User: An arginine juts from a largely hydrophobic helix face on my target, DNA-directed RNA polymerase subunit Rpo11 from unclassified Candidatus Micrarchaeota.

The target sequence is MRTPTRRGIRRRTSTLLTGERQGTVVELKILKDENKELKVEFEDLDLGLANYVVDGLLKEKDVEFASASYTHPLEGCVVITIKAPNAKKALAKAVKASAAELEAVRKALE

My starting 68-residue minibinder is MSSASISWDEFFEKVRSYIKEKMRGGGSSTASSSESSDSSSDIEELKAMVNAMVEQANEVKKLVDKVF

In silico complex, binder last:
Amino acid sequence: MRTPTRRGIRRRTSTLLTGERQGTVVELKILKDENKELKVEFEDLDLGLANYVVDGLLKEKDVEFASASYTHPLEGCVVITIKAPNAKKALAKAVKASAAELEAVRKALE
Amino acid sequence: MSSASISWDEFFEKVRSYIKEKMRGGGSSTASSSESSDSSSDIEELKAMVNAMVEQANEVKKLVDKVF
């Protein structure tokens, strides 16, 4: 019984309705993009999936630091922070790898 | 947030372990001590969660590729 519903997240609810998360990541916002640090906020990203991507990031040799956390415990927006020489490329690679891994699991469970 | 849903993190660890086991090709069976619970109920829930995660991961991938 995961009720991922935020208990009254007050963030304008535009995407707080969990039923509207059918693979819809509505928006990616870059909060910080300096030479070695990237912070990206996702509006509809599940924190579990974000942590999965972070685990993939940490396997890359170029990545010095990666983490995912809620922007605010009650809002459900997730920020991924990456410190790497080319953090954008590292993030894209990790997301691609994570998606492929999850697809392999789905196929194996068929 | 219900803390009982720590299963999200544990779920993803199981997913990674499952993928590693499948990709090893080693096929060494650890066999017969699968869960004795009603396996069909647990497996359907796992399939639904994996499907939702695959869909969201693909959307994130598209968005990252577009922005970056």

How do they meet?

Model: That arginine is target Arg106. Binder helix 2 runs past it and target Leu102 toward a hydrophobic patch on the target's strands, while helix 1 rests against target Tyr52 and Val105. All structures and outcomes here are computed, with a prediction rather than an assay behind each verdict. Each variant is compared with the template, the best design so far.

User: Summarise the binding consequence of the binder substitution Val54Ala.

Model: Predicted binding is essentially unaltered, so the template stays. In helix 2, valine lies against target Leu102, Glu103 and Arg106. With alanine the binder adopts a different pose, where this residue only grazes target Val26 and Leu49. The contacts don't explain the tie.

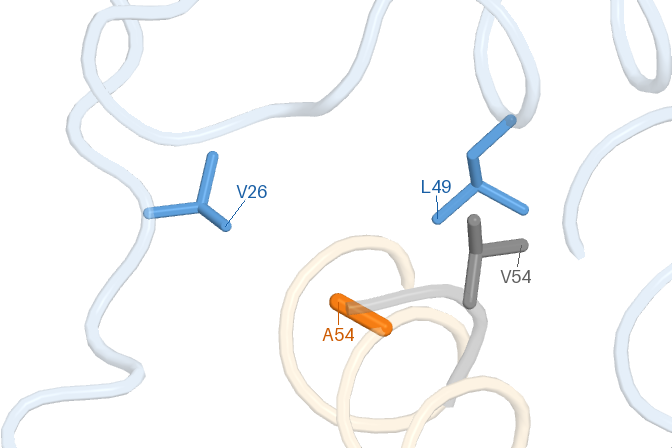
Val54Ala near target Val26 and Leu49, with the old binder laid onto the new pose, the old side chain gray, the new orange and target residues blue. Throughout, dashed lines are the polar contacts of just the one model drawn; the description keeps to bonds found in a majority of the models.

User: Does Val50Ser reduce binding?

Model: No, it increases predicted binding, and this variant becomes the template. Valine in helix 2 touches target Val105, Arg106 and Leu109, whereas serine keeps only Arg106. The pose shifts, and binder Trp8 gains a hydrogen bond to target Asp46 and packing against Leu49 and Tyr52. The smaller side chain probably lets the helices settle differently, outweighing some lost packing.

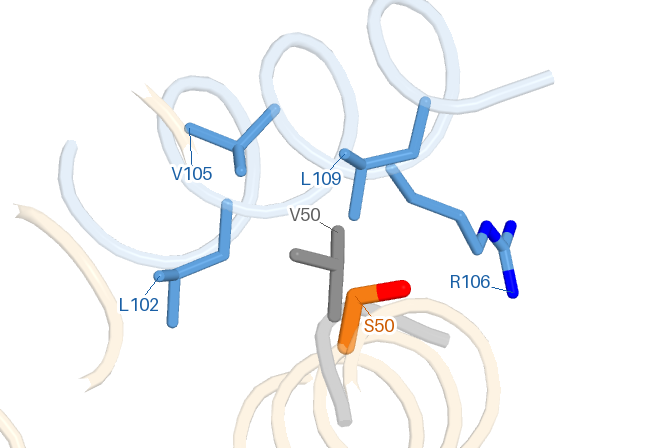
Val50Ser with target Leu102, Val105, Arg106 and Leu109.

User: Can Lys47Arg/Asn51Met/Ala52Arg/Val54Ile be regarded as beneficial for engagement of the target?

Model: No, it is predicted to be detrimental. Binder Arg47 and Arg52 gain hydrogen bonds to the target backbone, and Ile54 keeps valine's partners. However, Met51 loses asparagine's hydrogen bond to target Arg106, and binder Asn58 loses its bond to target Glu103. Those helix 2 bonds may matter more than the new ones.

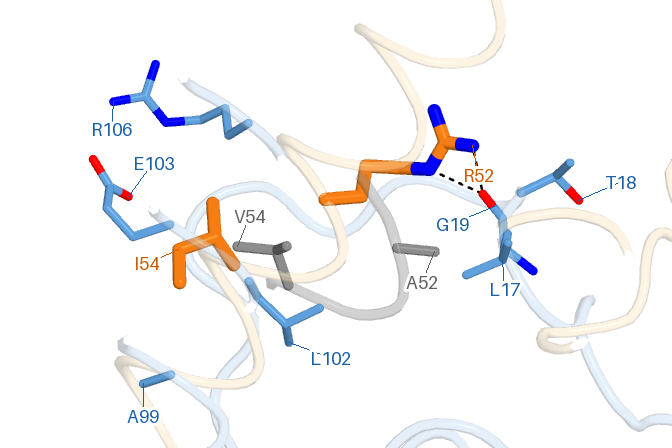
Val54Ile and Ala52Arg with target Leu17, Leu102, Glu103 and Arg106.

User: What does Ala57Phe mean for binding?

Model: Reduced binding is predicted. Alanine in helix 2 fits against target Leu49 and Ala99. The ring also reaches target Tyr52, Val53, Ser98 and Leu102, but hydrogen bonds from binder Gln56 to target Asp46 and binder Asn58 to target Glu103 disappear. Its bulk may push those neighbours out of position.

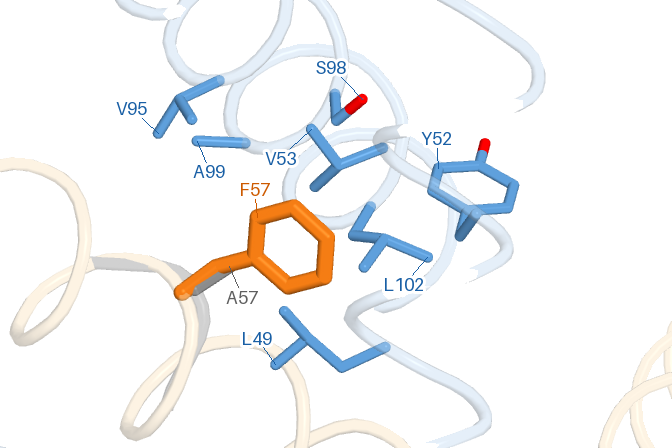
Ala57Phe among target Leu49, Tyr52, Ala99 and Leu102.

User: Does Glu55Asp weaken binding?

Model: No, predicted binding holds, and the template stays. This helix 2 glutamate has no stable partner, and aspartate merely brushes target Arg106. Keeping the charge at a peripheral position probably changes little.

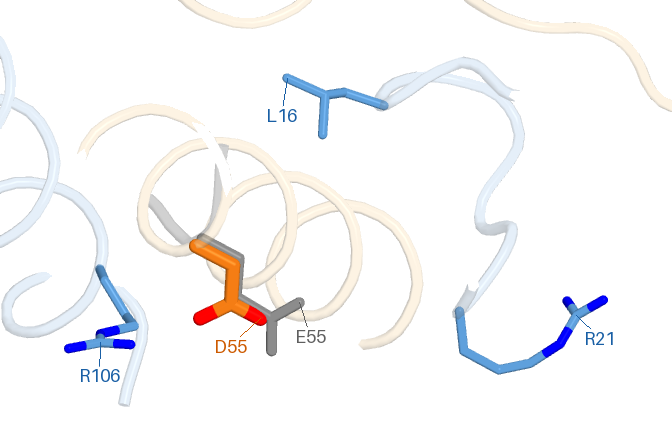
Glu55Asp with target Leu16, Arg21 and Arg106.

User: Is Val15Gln/Ala48Ser/Glu55Met beneficial?

Model: No, it is strongly detrimental in the prediction. Val15 in binder helix 1 covers target Val105 and Leu109, while glutamine keeps only Val105. The pose shifts and binder Trp8 and Phe11 lose packing. Binder positions 48 and 55 hardly engage, so a polar amide on a hydrophobic surface is a plausible cause, though not an isolated one.

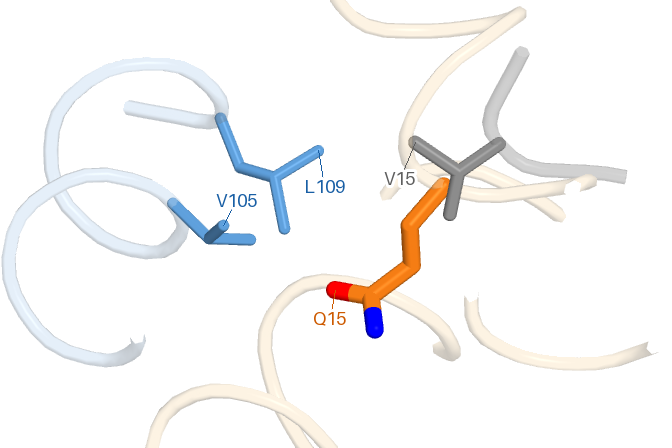
Val15Gln with target Val105 and Leu109.

User: Summarise the effect of Phe11Asp/Ile19Val/Leu46Met/Gln56Arg.

Model: Computed binding is reduced. Binder Asp11 loses the ring's contact with target Val105. Binder Arg56 forms a salt bridge with target Asp46 but gives up glutamine's packing on target Val26, Leu45 and Leu49. In the shifted pose, new packing by binder Val19 and Met46 apparently fails to compensate.

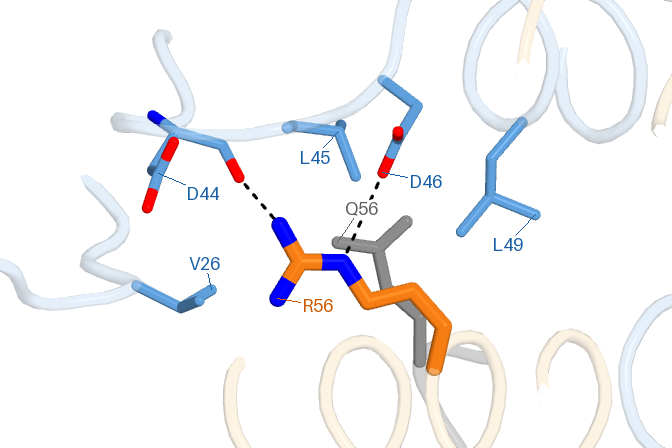
Gln56Arg with target Asp44, Leu45, Asp46 and Leu49.

User: Does Lys22Glu/Leu46Ala/Ser50Thr/Leu63Lys reduce binding?

Model: Yes, predicted binding falls sharply. Binder Leu63 spans target Val26, Glu27 and Leu28, whereas lysine retains only Leu28. Binder Thr50 adds contact with target Val105, the pose shifts, and binder Trp8 loses target Asp46 and Leu49. Binder Glu22 loses lysine's faint contacts, while Ala46 remains marginal. No single substitution can be blamed.

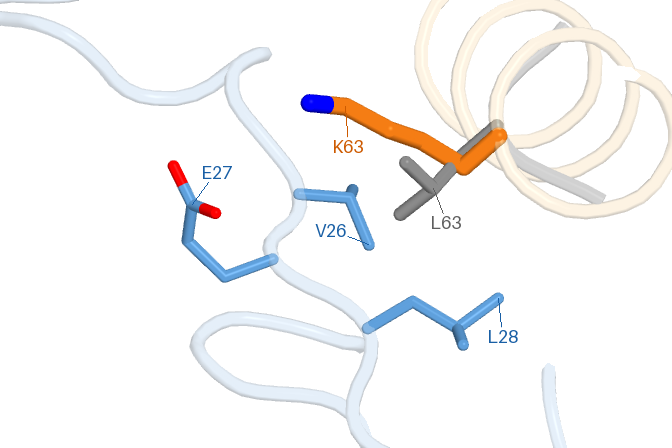
Leu63Lys with target Val26, Glu27 and Leu28.

User: Can Leu46Tyr/Val54Ala/Val64Met be considered helpful?

Model: No, it is inconsequential as modelled and is not kept. Along helix 2, Tyr46 stays marginal, Ala54 loses target Glu103, and Met64 exchanges target Phe42 for Leu91 and Val95. As the pose shifts, binder Phe12 takes over from Trp8 on target Gly48 and Leu49. The exchanges seem to cancel.

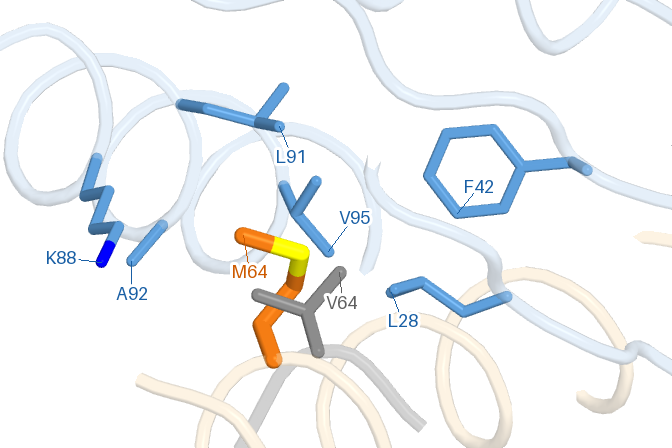
Val64Met with target Phe42, Leu91, Ala92 and Val95.

User: What is the binding consequence of Ser5Gln/Val15His/Ala48Phe?

Model: Greatly reduced binding is predicted. Binder His15 loses valine's hold on target Val105 and Leu109, while positions 5 and 48 have no lasting contact before or after. The pose shifts, and binder Phe11 and Asn58 lose contacts too. As with glutamine, this suggests that position 15 prefers a compact hydrophobic residue.

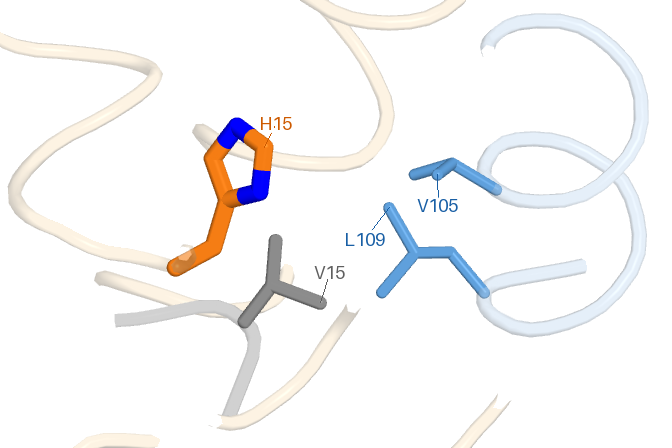
Val15His with target Val105 and Leu109.

User: Does Ser5Asp reduce binding?

Model: No, computed binding holds, and the template is unchanged. This previously unengaged loop position now puts a negative charge near target Asp46. Contacts gained elsewhere, including a hydrogen bond from binder Lys22 to the target Ala108 backbone, may offset the repulsion.

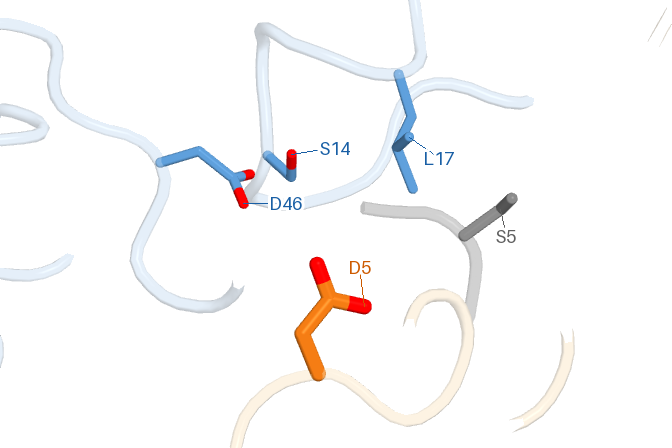
Ser5Asp with target Ser14, Leu17 and Asp46, the old binder laid onto the new pose.

User: Is Ser3Trp/Asp9Lys/Lys22Arg beneficial for engagement?

Model: Yes, it is predicted to be beneficial, and all three substitutions enter the template. In binder helix 1, Lys22 only skims target Ala108 and Glu110, whereas arginine, with its branched array of donors, hydrogen-bonds to both backbones. Binder loop residue Trp3 rests on target Asp46, which serine does not, and position 9 remains unengaged. Either gain could contribute.

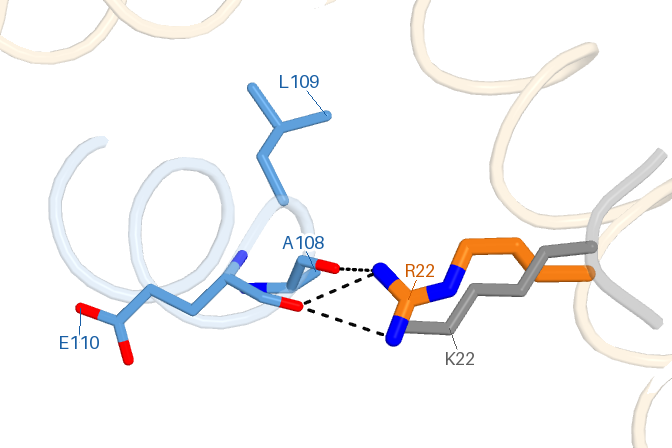
Lys22Arg with target Ala108, Leu109 and Glu110.

User: Summarise what Gln56His does to binding.

Model: Predicted binding is about the same, so glutamine stays. In helix 2, histidine preserves packing on target Leu45 and Leu49 and the hydrogen bond to the Asp46 backbone, which may be the essential part. Contact with target Val26 and the Asp44 backbone bond are lost.

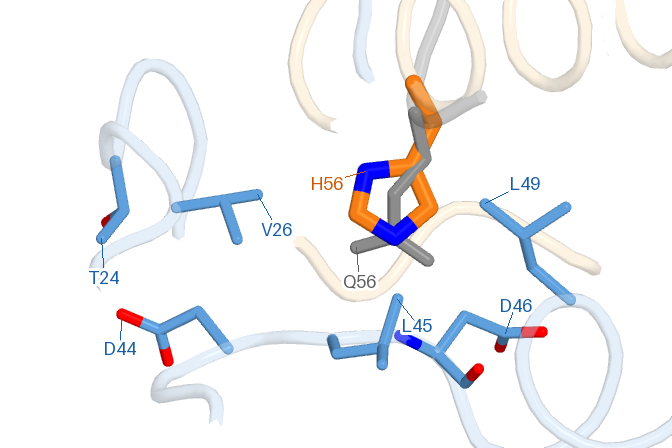
Gln56His with target Asp44, Leu45, Asp46 and Leu49.

User: Does Arg22Lys/Leu46Ile/Phe68Tyr reduce binding?

Model: Yes, it reduces predicted binding, although binder Ile46 gains packing. The binder's terminal Phe68 nestles among target Ile30, Leu38, Lys88 and Leu91. Tyrosine keeps only Lys88, perhaps because its hydroxyl is costly to bury. Binder Lys22 also loses arginine's bond to target Ala108, so the cause may be shared.

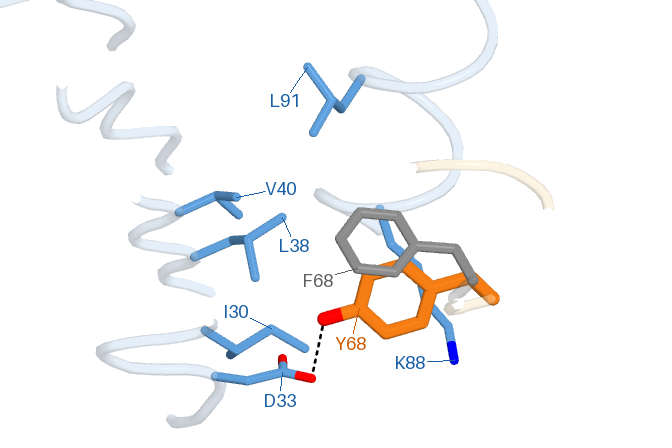
Phe68Tyr with target Ile30, Leu38, Lys88 and Leu91.

User: Can Lys47Ile/Ser50Glu/Glu59Gln/Leu63Ile be regarded as beneficial?

Model: No, it is predicted to be highly detrimental. Binder Glu50 sets a carboxylate against target Leu102, Val105 and Leu109, probably a poor fit despite nearby Arg106, and binder Phe11 and Met53 lose packing there. Binder Ile63 loses target Val26 and Glu27. Binder Ile47 keeps target Leu109, and binder Gln59 settles on target Thr24.

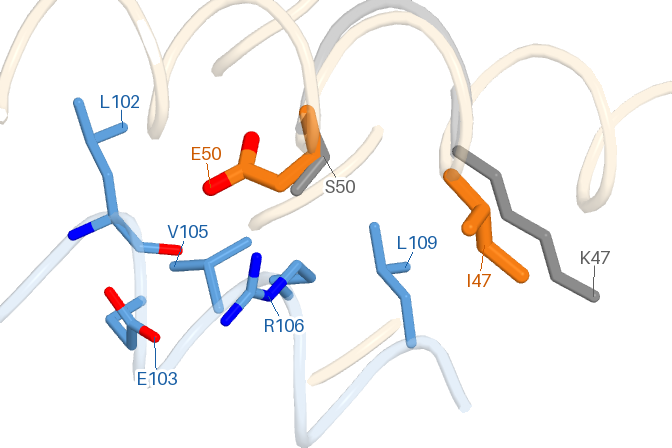
Ser50Glu and Lys47Ile with target Leu102, Val105, Arg106 and Leu109.

User: How does Ile19Tyr/Lys61Phe/Leu63Tyr affect binding?

Model: Predicted binding is greatly reduced. The original residues touch target Ala108, Val95 and Lys96, and Val26 through Leu28, respectively. Three aromatic rings may crowd these surfaces, but the variant cannot be placed reliably, so contacts cannot explain the result.

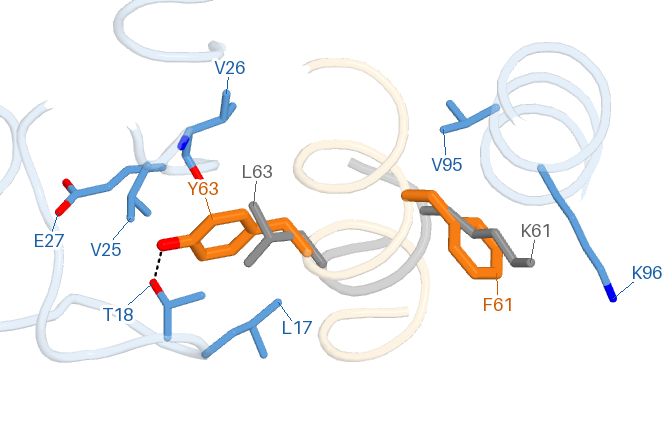
Leu63Tyr and Lys61Phe with target Val26, Glu27, Val95 and Lys96.

User: Does Ala52Gly/Gln56His/Glu59Ala/Lys61Ala reduce binding?

Model: No, it increases predicted binding, and this variant becomes the template. Binder Ala61 gives up lysine's packing on target Val95 and Lys96, while binder Asp65 gains a salt bridge with that Lys96. Removing a neighbouring positive charge may encourage the pairing. Binder positions 52 and 59 hardly engage, and His56 alone is neutral, but the credit cannot be assigned to one substitution.

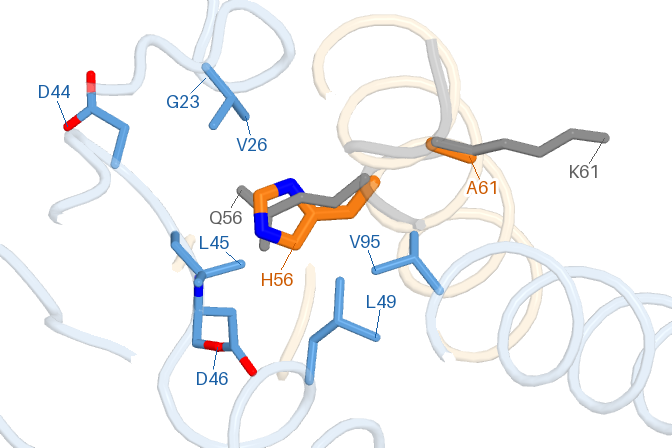
Gln56His and Lys61Ala with target Leu45, Asp46, Leu49 and Val95.

User: Does Ser50Val/Met53Tyr/Glu55Asp benefit engagement?

Model: No, it is strongly detrimental as modelled. Binder Val50 again reaches target Val105 and Leu109, and binder Phe11 loses its contact there. Binder Tyr53 adds a hydrogen bond to target Asp46, but binder Trp8 loses its own and Trp3 its packing, suggesting competition. Binder Asp55 stays peripheral.

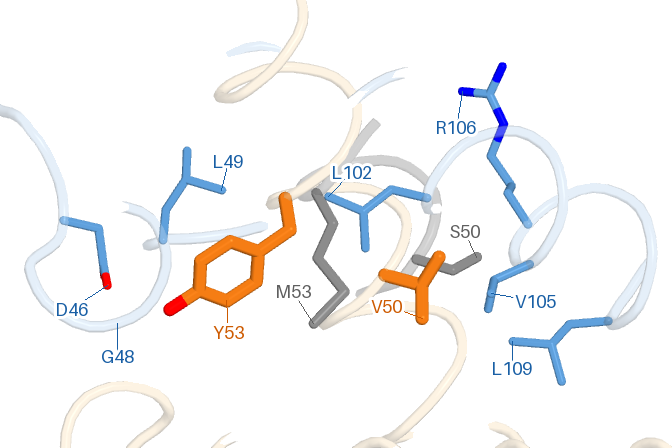
Ser50Val and Met53Tyr with target Asp46, Leu102, Val105 and Leu109.

User: Summarise the binding consequence of Ala4Arg/Val60Phe/Phe68Leu.

Model: Reduced binding is expected. Binder Arg4 gains a salt bridge with target Asp44, and binder Phe60 trades target Val26 for a cluster including Phe42, Leu49 and Ile80. Yet binder Leu68 loses target Leu38 and Leu91, and binder Met53 leaves target Leu102. An underfilled terminal pocket or excess bulk in helix 2 could be responsible.

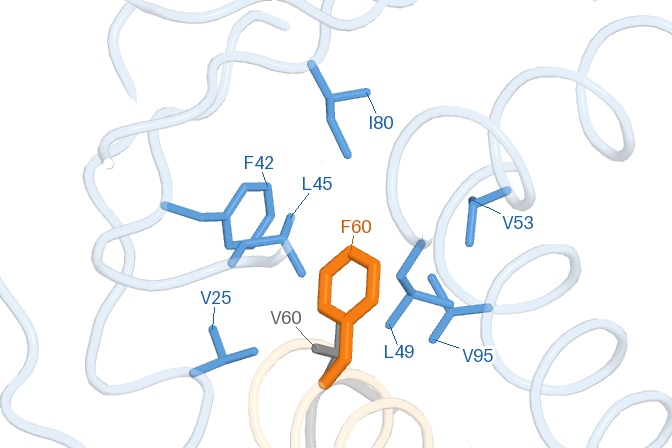
Val60Phe with target Phe42, Leu49, Ile80 and Val95.

User: Which design is best overall?

Model: The one carrying Ser3Trp/Asp9Lys/Lys22Arg/Val50Ser/Ala52Gly/Gln56His/Glu59Ala/Lys61Ala. It is predicted to bind far better than the start, with a confidently modelled interface.

Its sequence is MSWASISWKEFFEKVRSYIKERMRGGGSSTASSSESSDSSSDIEELKAMSNGMVEHANAVAKLVDKVF

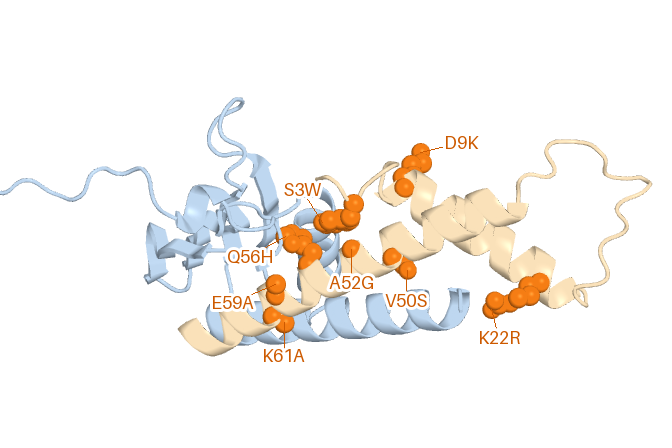
The final complex, with the target pale blue, the binder pale orange and side chains that differ from the start as orange spheres.

User: What does this target want from a binder?

Model: The predictions favor a closely fitted hydrophobic face with polar contacts along its edges. On binder helix 1, that means Trp8 against target Asp46, Leu49 and Tyr52, with aromatic Phe11 and compact Val15 covering target Val105. At the binder's far end, they favor Leu63 along the target strand and Phe68 in the pocket around target Leu38 and Leu91.

They also favor small residues at binder positions 50 and 57, the preferences best supported by single substitutions, while position 56 accepts glutamine or histidine. Around the edges, binder Arg22 bonds to the target's C-terminal backbone, and binder Asn51, Asn58 and Asp65 pair with target Arg106, Glu103 and Lys96, respectively.

The predictions disfavor a bulky ring at binder position 57 and valine at 50. With less certainty, because the substitutions come in groups, they disfavor threonine or glutamate at 50, polar residues at 11 and 15, and replacing binder Leu63 or Phe68. Extra contacts from a larger side chain often fail to help when its neighbours lose theirs.